# Fitting a minibinder to a GYD domain-containing protein

The site on this target, a GYD domain-containing protein from Bradyrhizobium, posed a problem of mixed chemistry. A helix displayed small nonpolar side chains among charged ones, and a neighboring strand offered backbone groups for hydrogen bonding. Covering nonpolar surface is generally favorable, but taking water away from a charge or a backbone group is costly unless a new partner replaces it.

Target sequence: MAAIHPKGAVKDEVVTYFFLIKHTEKGTVQSAAQKKKGVNDVTKVVKKEGGQCNLYSTRGAPFDYVSVMTGITTAAAVRIAAEIETRGTVKATLISGIEIMAARVISGTSPSEKRR

Starting minibinder, 67 residues: SRAEREREEALREIRGKLAHYGPLLKDPKNLEDLRRQVAEIERKAKTAEEVRAAFLKALKEAFAKDS

Predicted complex (target, then binder):
């Protein structure tokens, strides 16, 4: 019995990164087109790091958006957070989470349904 | 002065970011390097903009090195 991995040791867990994003004053005064370009630029940075992202506008929170990113390392996530802030238009706080529960659609439970 | 208050606020901000992101570095030497760079920023940077720009650059570099 090998003790290479002590009981309870973390292995290749899927980590999800949450970016809590708020416009600075400079960012707040940007046009809609400028803000859209900023979103597109973030998407490009995430894809360059090999990841995926979804962006959510929020309500009733002390931040303007939440971006959820997967398929990246912790180091990549921090680099992305720093890169996003470099323009001076947003402040971004990075947090991470590990999924503890998931709801999944189990394929093949309805043979009459065609899935494409 | 207003400029000095803004610089002090930026310094507090980057110290908070160091505390938040620093523990995520795997190599302790990279963390010590980042801490040293923050100390240098505190001594050399004259404006809030310089503080923030220098820190964001240092942060990106630290996490590029930290394989």
């Amino acid at each position: 019995m090998a003790a290479i991995h002590p009981k309870g040791a973390v292995k290749d867990e899927v980590v999800t990164y949450f970016f809590l994003i708020k416009h600075t004053e400079k960012g707040t005064v940007q046009s809609a087109a400028q803000k859209k370009k900023g979103v597109n630029d973030v998407t490009k940075v995430v894809k360059k790091e090999g990841g995926q992202c979804n962006l959510y506008s929020t309500r009733g929170a002390p931040f303007d958006y939440v971006s959820v990113m997967t398929g990246i390392t912790t180091a990549a996530a921090v680099r992305i957070a720093a890169e996003i802030e470099t323009r001076g238009t947003v402040k971004a706080t990075l947090i991470s989470g590990i999924e503890i529960m998931a709801a999944r659609v189990i394929s093949g439970t309805s043979p009459s349904e065609k899935r494409r | 002065s207003r400029a000095e208050r803004e610089r002090e606020e930026a310094l507090r901000e980057i110290r908070g970011k160091l505390a938040h992101y620093g523990p995520l570095l795997k190599d302790p030497k990279n963390l010590e390097d980042l801490r040293r760079q923050v100390a240098e920023i505190e001594r050399k940077a004259k404006t809030a903009e310089e503080v923030r720009a220098a820190f964001l650059k240092a942060l990106k570099e630290a996490f590029a090195k930290d394989s």

The binder met this site with its first and third helices. A script chose the mutations and applied them to the working design, meaning the best one so far. Every structure and binding effect described here came from computation, and none was measured.

## Design 1: Glu13Asp and Phe63Ile

Binder Glu13, in helix 1, formed a salt bridge with target Lys91 while lying near the like charge of target Glu85. Binder Phe63, in helix 3, rested against target Ala75 and Val78 and made a backbone hydrogen bond to Arg79. Predicted affinity fell sharply, and the starting design was kept. No reliable bound structure emerged, so the cause was uncertain, although both replacements had shorter reach.

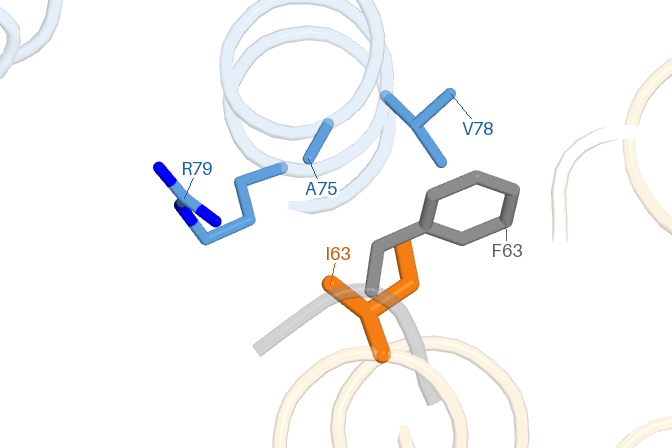
Phe63Ile beside target Ala75, Val78 and Arg79, with the old side chain gray, the new one orange and target residues blue. These views use one predicted model apiece and draw its polar contacts as dashes; the text counts only contacts that most of the models share.

## Design 2: Glu13Phe and Phe63Leu

The binder's partner for target Lys91 became aromatic, and its ring over target Ala75 and Val78 became leucine. The pair was predicted to be very harmful, and the binder could not be placed with confidence. Phenylalanine cannot form a salt bridge, and leucine lacks a ring's flat face, so either loss could have mattered.

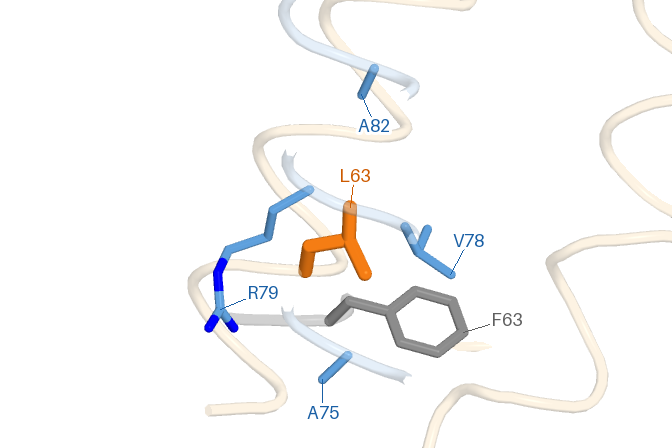
Phe63Leu with target Ala75, Val78, Arg79 and Ala82.

## Design 3: Leu24Met and Leu56Val

Leu24 in binder helix 1 touched target Thr74, while Leu56 in helix 3 covered target Ala82 and Glu85. Replacing them brought a steep fall in predicted affinity. Met24 lay against target Leu94 instead, and Val56 reached only Ala82. Binder Tyr21 also lost its hydrogen bond to the target strand, and binder Lys60 its packing against target Ala82 and Glu83, suggesting that the interface had shifted.

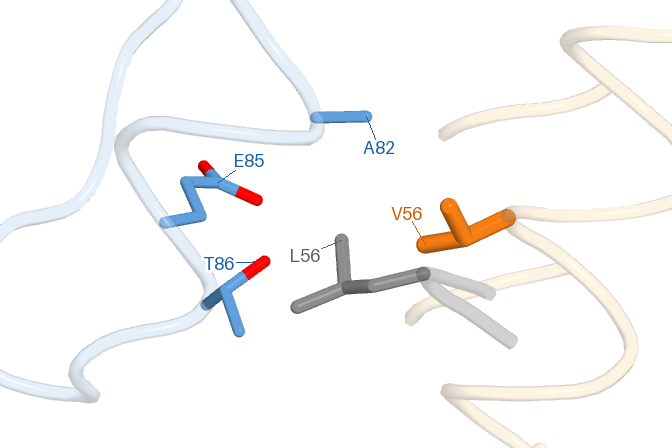
Leu56Val facing target Ala82, Glu85 and Thr86.

## Design 4: Tyr21Leu and Asp66Glu

From helix 1, binder Tyr21 contacted target Val78 and Leu94 and hydrogen-bonded to the Leu94 backbone. Binder Asp66 had no lasting partner on the target. Predicted affinity fell far below that of the working design, with no trustworthy complex to inspect. Tyr21Leu was the likelier cause, since it removed both a ring and a hydroxyl from the interface.

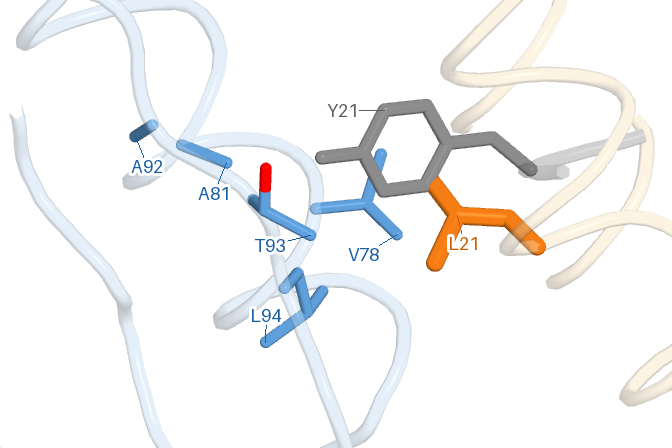
Tyr21Leu near target Val78, Ala81 and Leu94.

## Design 5: His20Phe and Tyr21Leu

Binder His20 and Tyr21 each hydrogen-bonded to the backbone of target Leu94. Making both nonpolar was predicted to be severely harmful, and the binding arrangement became uncertain. Neither new side chain could form such a bond, which may have left the target strand without polar partners.

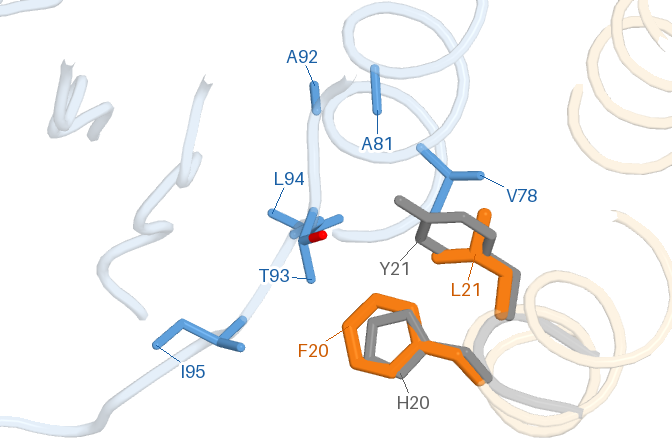
Tyr21Leu and His20Phe, laid onto the earlier design's pose, near target Val78, Leu94 and Ile95.

## Design 6: Arg52Lys and Phe63Leu

Arg52 in binder helix 3 sat near another positive residue, target Lys91, while binder Phe63 covered target Ala75 and Val78. Predicted affinity again fell greatly, and no dependable structure resulted. Lysine preserved the charge at position 52, so suspicion rested more on the lost ring.

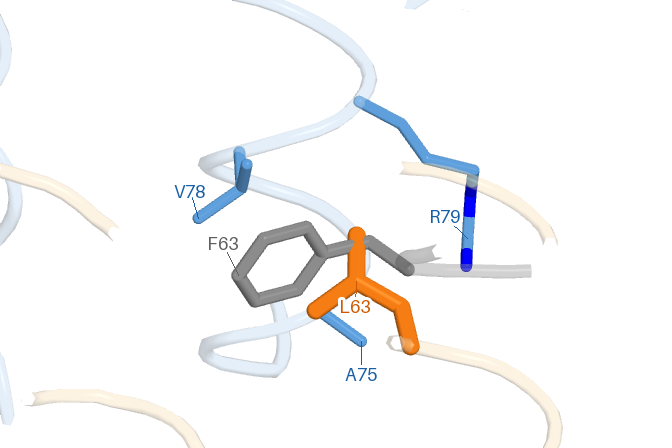
Phe63Leu opposite target Ala75, Val78 and Arg79.

## Design 7: Lys17Asn and Phe63Ile

Lys17 in binder helix 1 formed a salt bridge with target Glu85, and binder Phe63 lay toward the other end of that target helix. These mutations were predicted to be strongly harmful, leaving the binder's position unresolved. Short, neutral asparagine could not preserve the ion pair, so two separate attachments may have weakened together.

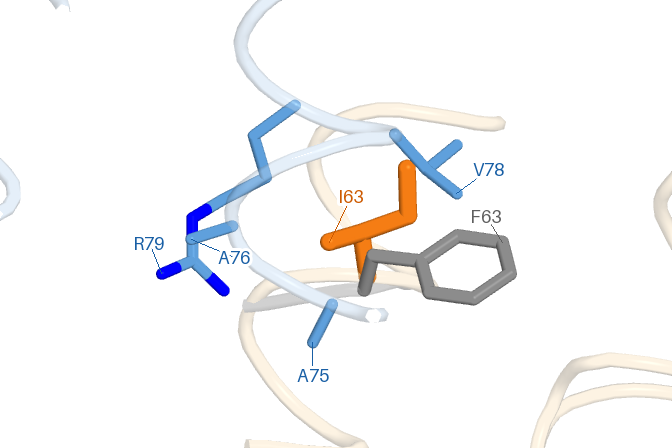
Phe63Ile, overlaid on the earlier design's pose, with target Ala75, Val78 and Arg79.

## Design 8: Glu13Asp and Ala64Glu

Binder Glu13 paired with target Lys91, whereas Ala64 in binder helix 3 only grazed target Arg79. The combination was predicted to be harmless but offered no clear gain, and it was not kept. Asp13 had no steady target contact. Glu64 lay against Arg79 and formed a salt bridge with it, while approaching the like charge of target Glu49.

Gains and losses may have cancelled. Alternatively, the bridge to Lys91 mattered little, which would point to Phe63Ile as the trouble in design 1.

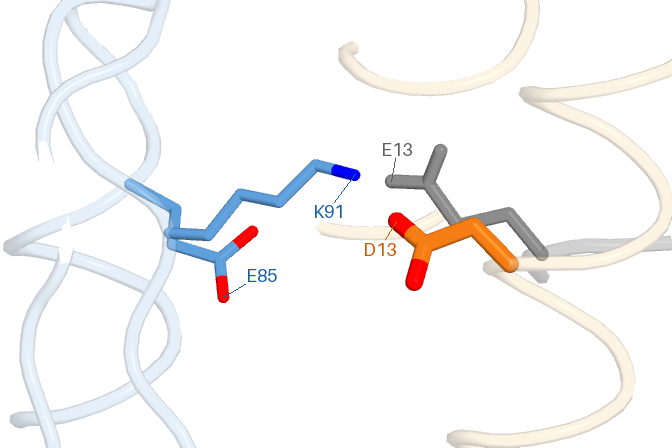
Glu13Asp with target Glu85 and Lys91.

## Design 9: Leu24Phe and Phe63Trp

Two binder residues grew larger: Leu24, against target Thr74, and Phe63, against target Ala75 and Val78. A large fall in predicted affinity followed, with no convincing bound arrangement. Both faced the same end of the target helix, where there may have been too little room for the added bulk.

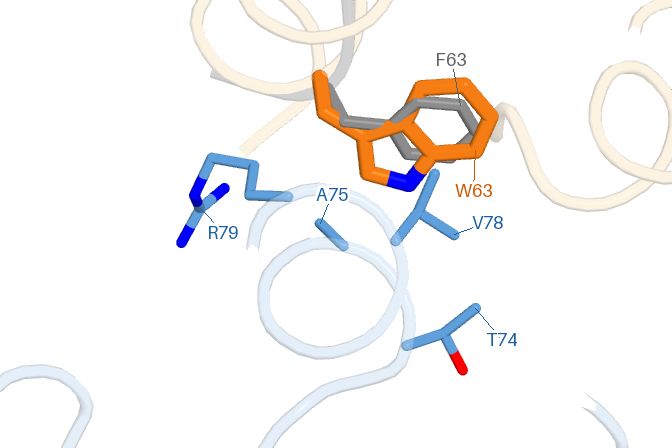
Phe63Trp, superimposed on the earlier design's pose, near target Thr74, Ala75, Val78 and Arg79.

## Design 10: Lys17Trp and Asp66Ser

Binder Lys17 supplied the countercharge to target Glu85, while binder Asp66 made no persistent contact. Their replacement was predicted to be very harmful. Trp17 lay on target Ala81 and Glu85, and Ser66 just brushed target Ala75. Covering a carboxylate with a ring while removing its positive partner was plausibly a poor exchange.

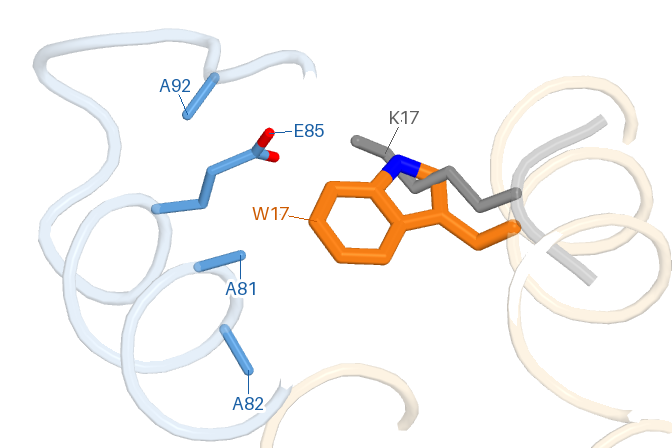
Lys17Trp beside target Ala81, Ala82, Glu85 and Ala92.

## Design 11: Lys60Ser and Phe63Arg

Binder Lys60 stretched across target Ala82 and Glu83, forming a salt bridge with the latter. One turn along helix 3, Phe63 covered target Ala75 and Val78. Predicted affinity fell heavily, and the complex could not be modelled reliably. Serine probably reached too little of the surface, while arginine would have brought charge to a nonpolar patch beside target Arg79.

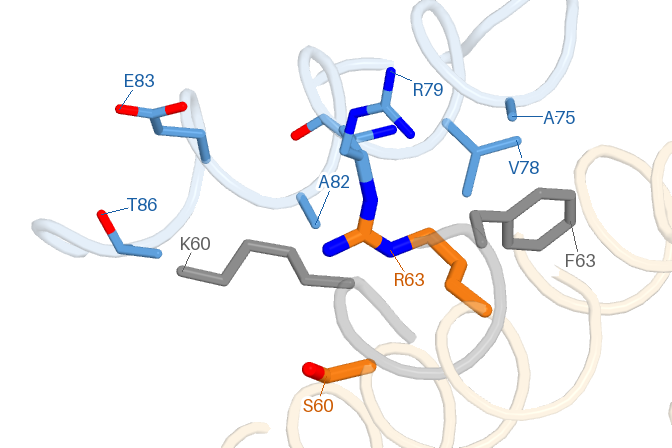
Phe63Arg and Lys60Ser along target Ala75, Val78, Arg79, Ala82 and Glu83.

## Design 12: Leu24Glu and Leu59Met

Binder Leu24 touched target Thr74, and Leu59 in binder helix 3 touched target Val78. Together the mutations were predicted to be highly harmful. No credible placement emerged to explain this, but partly burying a glutamate could have been costly, as could ordering a flexible methionine.

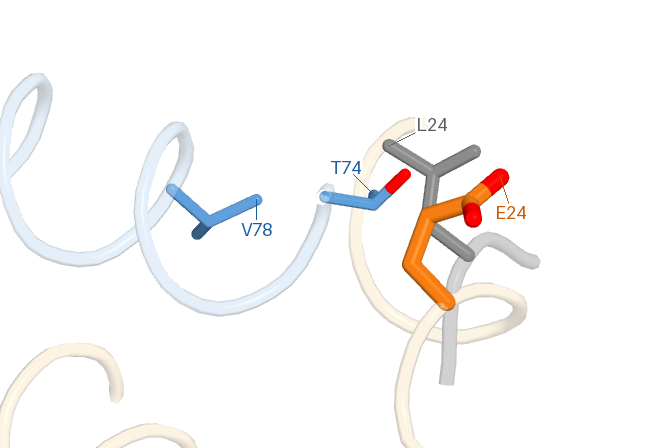
Leu24Glu near target Thr74 and Val78.

## Design 13: His20Tyr and Leu56Tyr

Tyrosine replaced both binder His20, which bonded to the target Leu94 backbone, and binder Leu56, which covered target Ala82 and Glu85. Predicted affinity was about unchanged, so the working design stayed.

Tyr20 preserved the backbone bond, and Tyr56 retained the packing while adding a hydrogen bond to Glu85. Binder Lys17 gained a bond to the target Ala92 backbone, but binder Tyr21 lost its bond to Leu94. The tyrosines apparently did the old jobs without a net benefit.

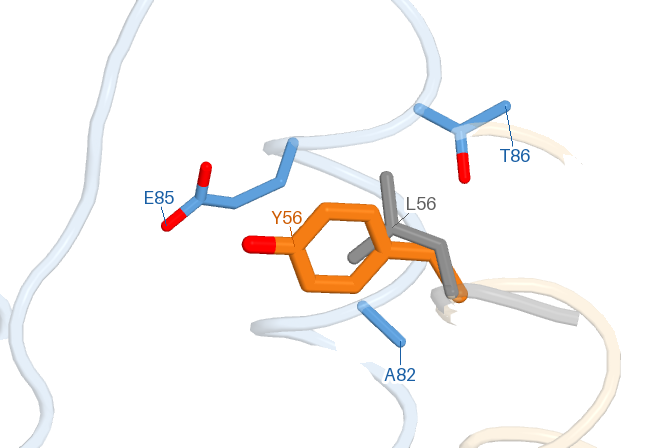
Leu56Tyr with target Ala82, Glu85 and Thr86.

## Design 14: Ala48Gly and Ala64Gln

In binder helix 3, Ala48 had no steady contact with the target, and Ala64 scarcely reached target Arg79. Predicted affinity rose, and both mutations entered the working design.

Gly48 still had no partner, but Gln64 settled against Arg79. That contact was the likelier source of the gain, although the glycine was not tested separately. Unlike the glutamate in design 8, neutral glutamine offered length without placing a negative charge near target Glu49.

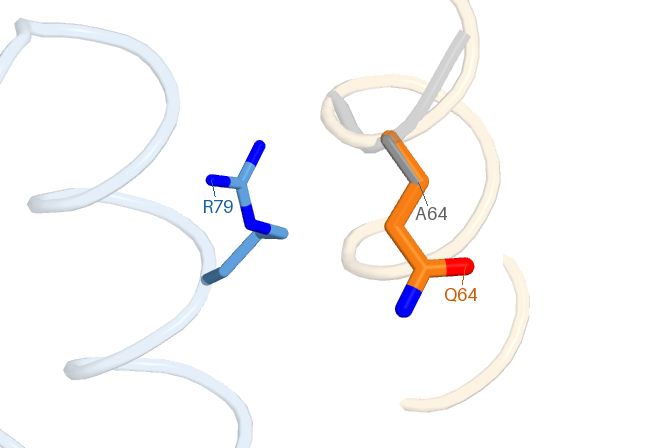
Ala64Gln beside target Arg79.

## Design 15: Glu13Arg and Leu56Val

In the new working design, binder Glu13 still paired with target Lys91, and binder Leu56 still covered target Ala82 and Glu85. Changing them was predicted to be very harmful, and no well-defined complex remained. Arginine may have repelled Lys91, while valine, also present in design 3, may have been too short at position 56.

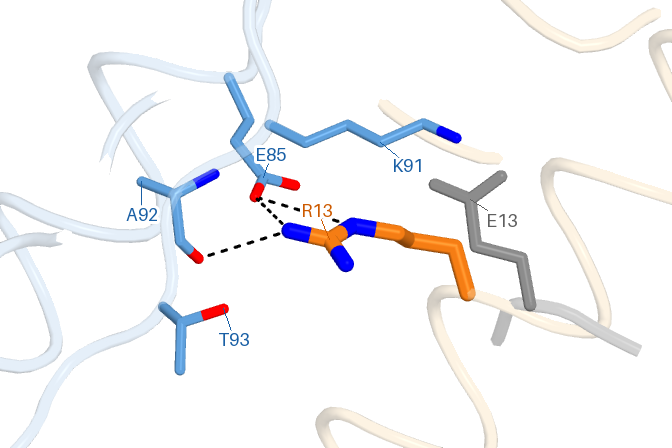
Glu13Arg near target Glu85, Lys91, Ala92 and Thr93.

## Design 16: Tyr21Phe and Lys60Arg

Binder Tyr21 contacted target Val78 and Leu94 and bonded to the strand's backbone. Binder Lys60 lay along target Arg79, Ala82 and Glu83, pairing with that glutamate. Although both mutations were conservative, predicted affinity fell sharply. With no reliable structure, the loss of a hydroxyl could not be separated from the arrival of a broader charged group.

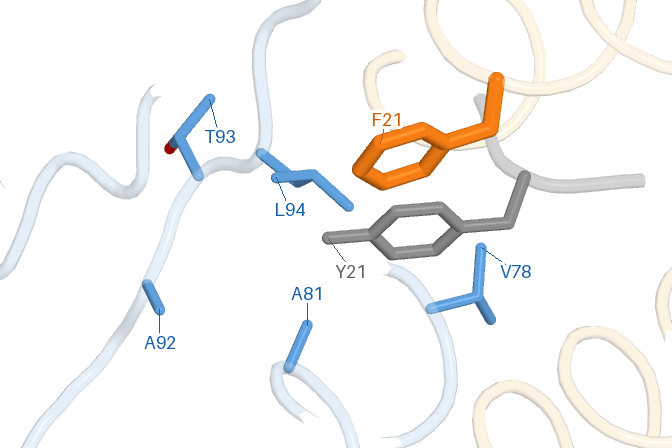
Tyr21Phe among target Val78, Ala81 and Leu94.

## Design 17: Leu59Val and Lys60Ile

Binder Leu59 rested on target Val78, and its neighbor Lys60 spanned target Arg79, Ala82 and Glu83, with a salt bridge to Glu83. The pair was predicted to be helpful, and both mutations were carried forward.

Val59 now touched Ala82, while Ile60 covered Ala82 and Glu83 without the salt bridge. Binder Leu56 additionally reached target Thr86, and binder Lys17 hydrogen-bonded to the target Ala92 backbone. The compact, branched side chains may have let the helices fit more closely, outweighing the lost ion pair, but neither could be credited alone.

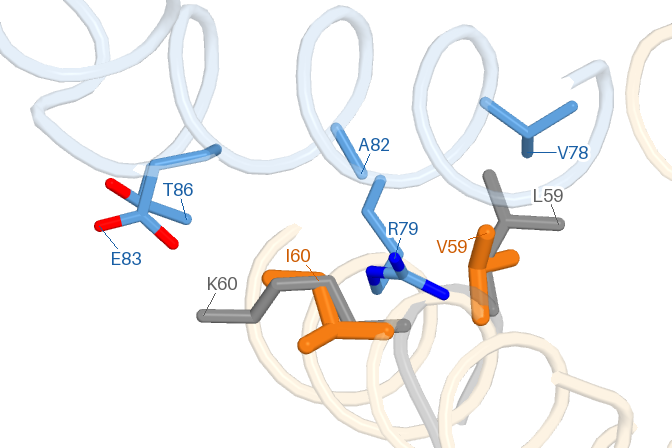
Lys60Ile and Leu59Val facing target Val78, Arg79, Ala82, Glu83 and Thr86.

## Design 18: Val59Leu and Gln64Ala

Binder Val59, against target Ala82, and binder Gln64, against target Arg79, returned to their starting identities. Predicted affinity fell, and the working design was retained. Leu59 touched both target Val78 and Ala82, and binder Tyr21 regained a hydrogen bond to the target Leu94 backbone, but Ala64 only skimmed Arg79. The result fitted a useful role for Gln64, though leucine might also have disturbed the fit.

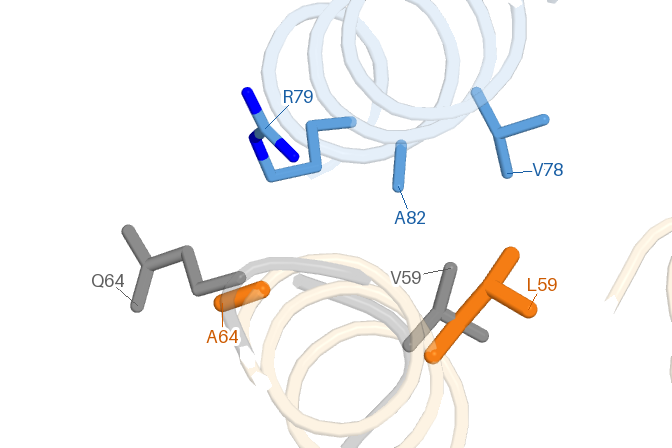
Val59Leu and Gln64Ala with target Val78, Arg79 and Ala82.

## The resulting binder

Design 17 was the best overall, with higher predicted affinity than the start and a confidently modelled interface. It carried Ala48Gly, Leu59Val, Lys60Ile and Ala64Gln, and its terminal Ser67 also hydrogen-bonded to target Arg79.

Final sequence: SRAEREREEALREIRGKLAHYGPLLKDPKNLEDLRRQVAEIERKAKTGEEVRAAFLKAVIEAFQKDS

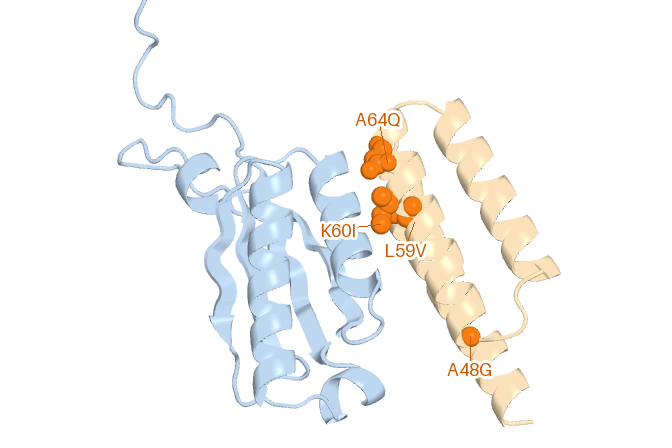
The whole final complex, with the target pale blue, the binder pale orange and side chains that differ from the start as orange spheres.

## What this target wanted from a binder

Along binder helix 3, the predictions favored nonpolar side chains of particular shapes: Phe63 over target Ala75 and Val78, and compact Val59 and Ile60 around target Ala82. Binder position 56 accepted leucine or tyrosine, and a long, neutral Gln64 appeared to suit target Arg79.

On binder helix 1, they favored a positive Lys17 opposite target Glu85, a hydrogen-bonding ring at position 20 for the target Leu94 backbone, Tyr21 against target Val78 and Leu94, and Leu24 against target Thr74. The salt bridges from binder positions 13 and 60 could be lost in suitable combinations.

The predictions argued against replacing binder Phe63, Tyr21, Leu24 or Lys17, shortening position 56 to valine, or putting an aromatic or positive residue at position 13. Because mutations always came in pairs, each of these preferences remained an inference.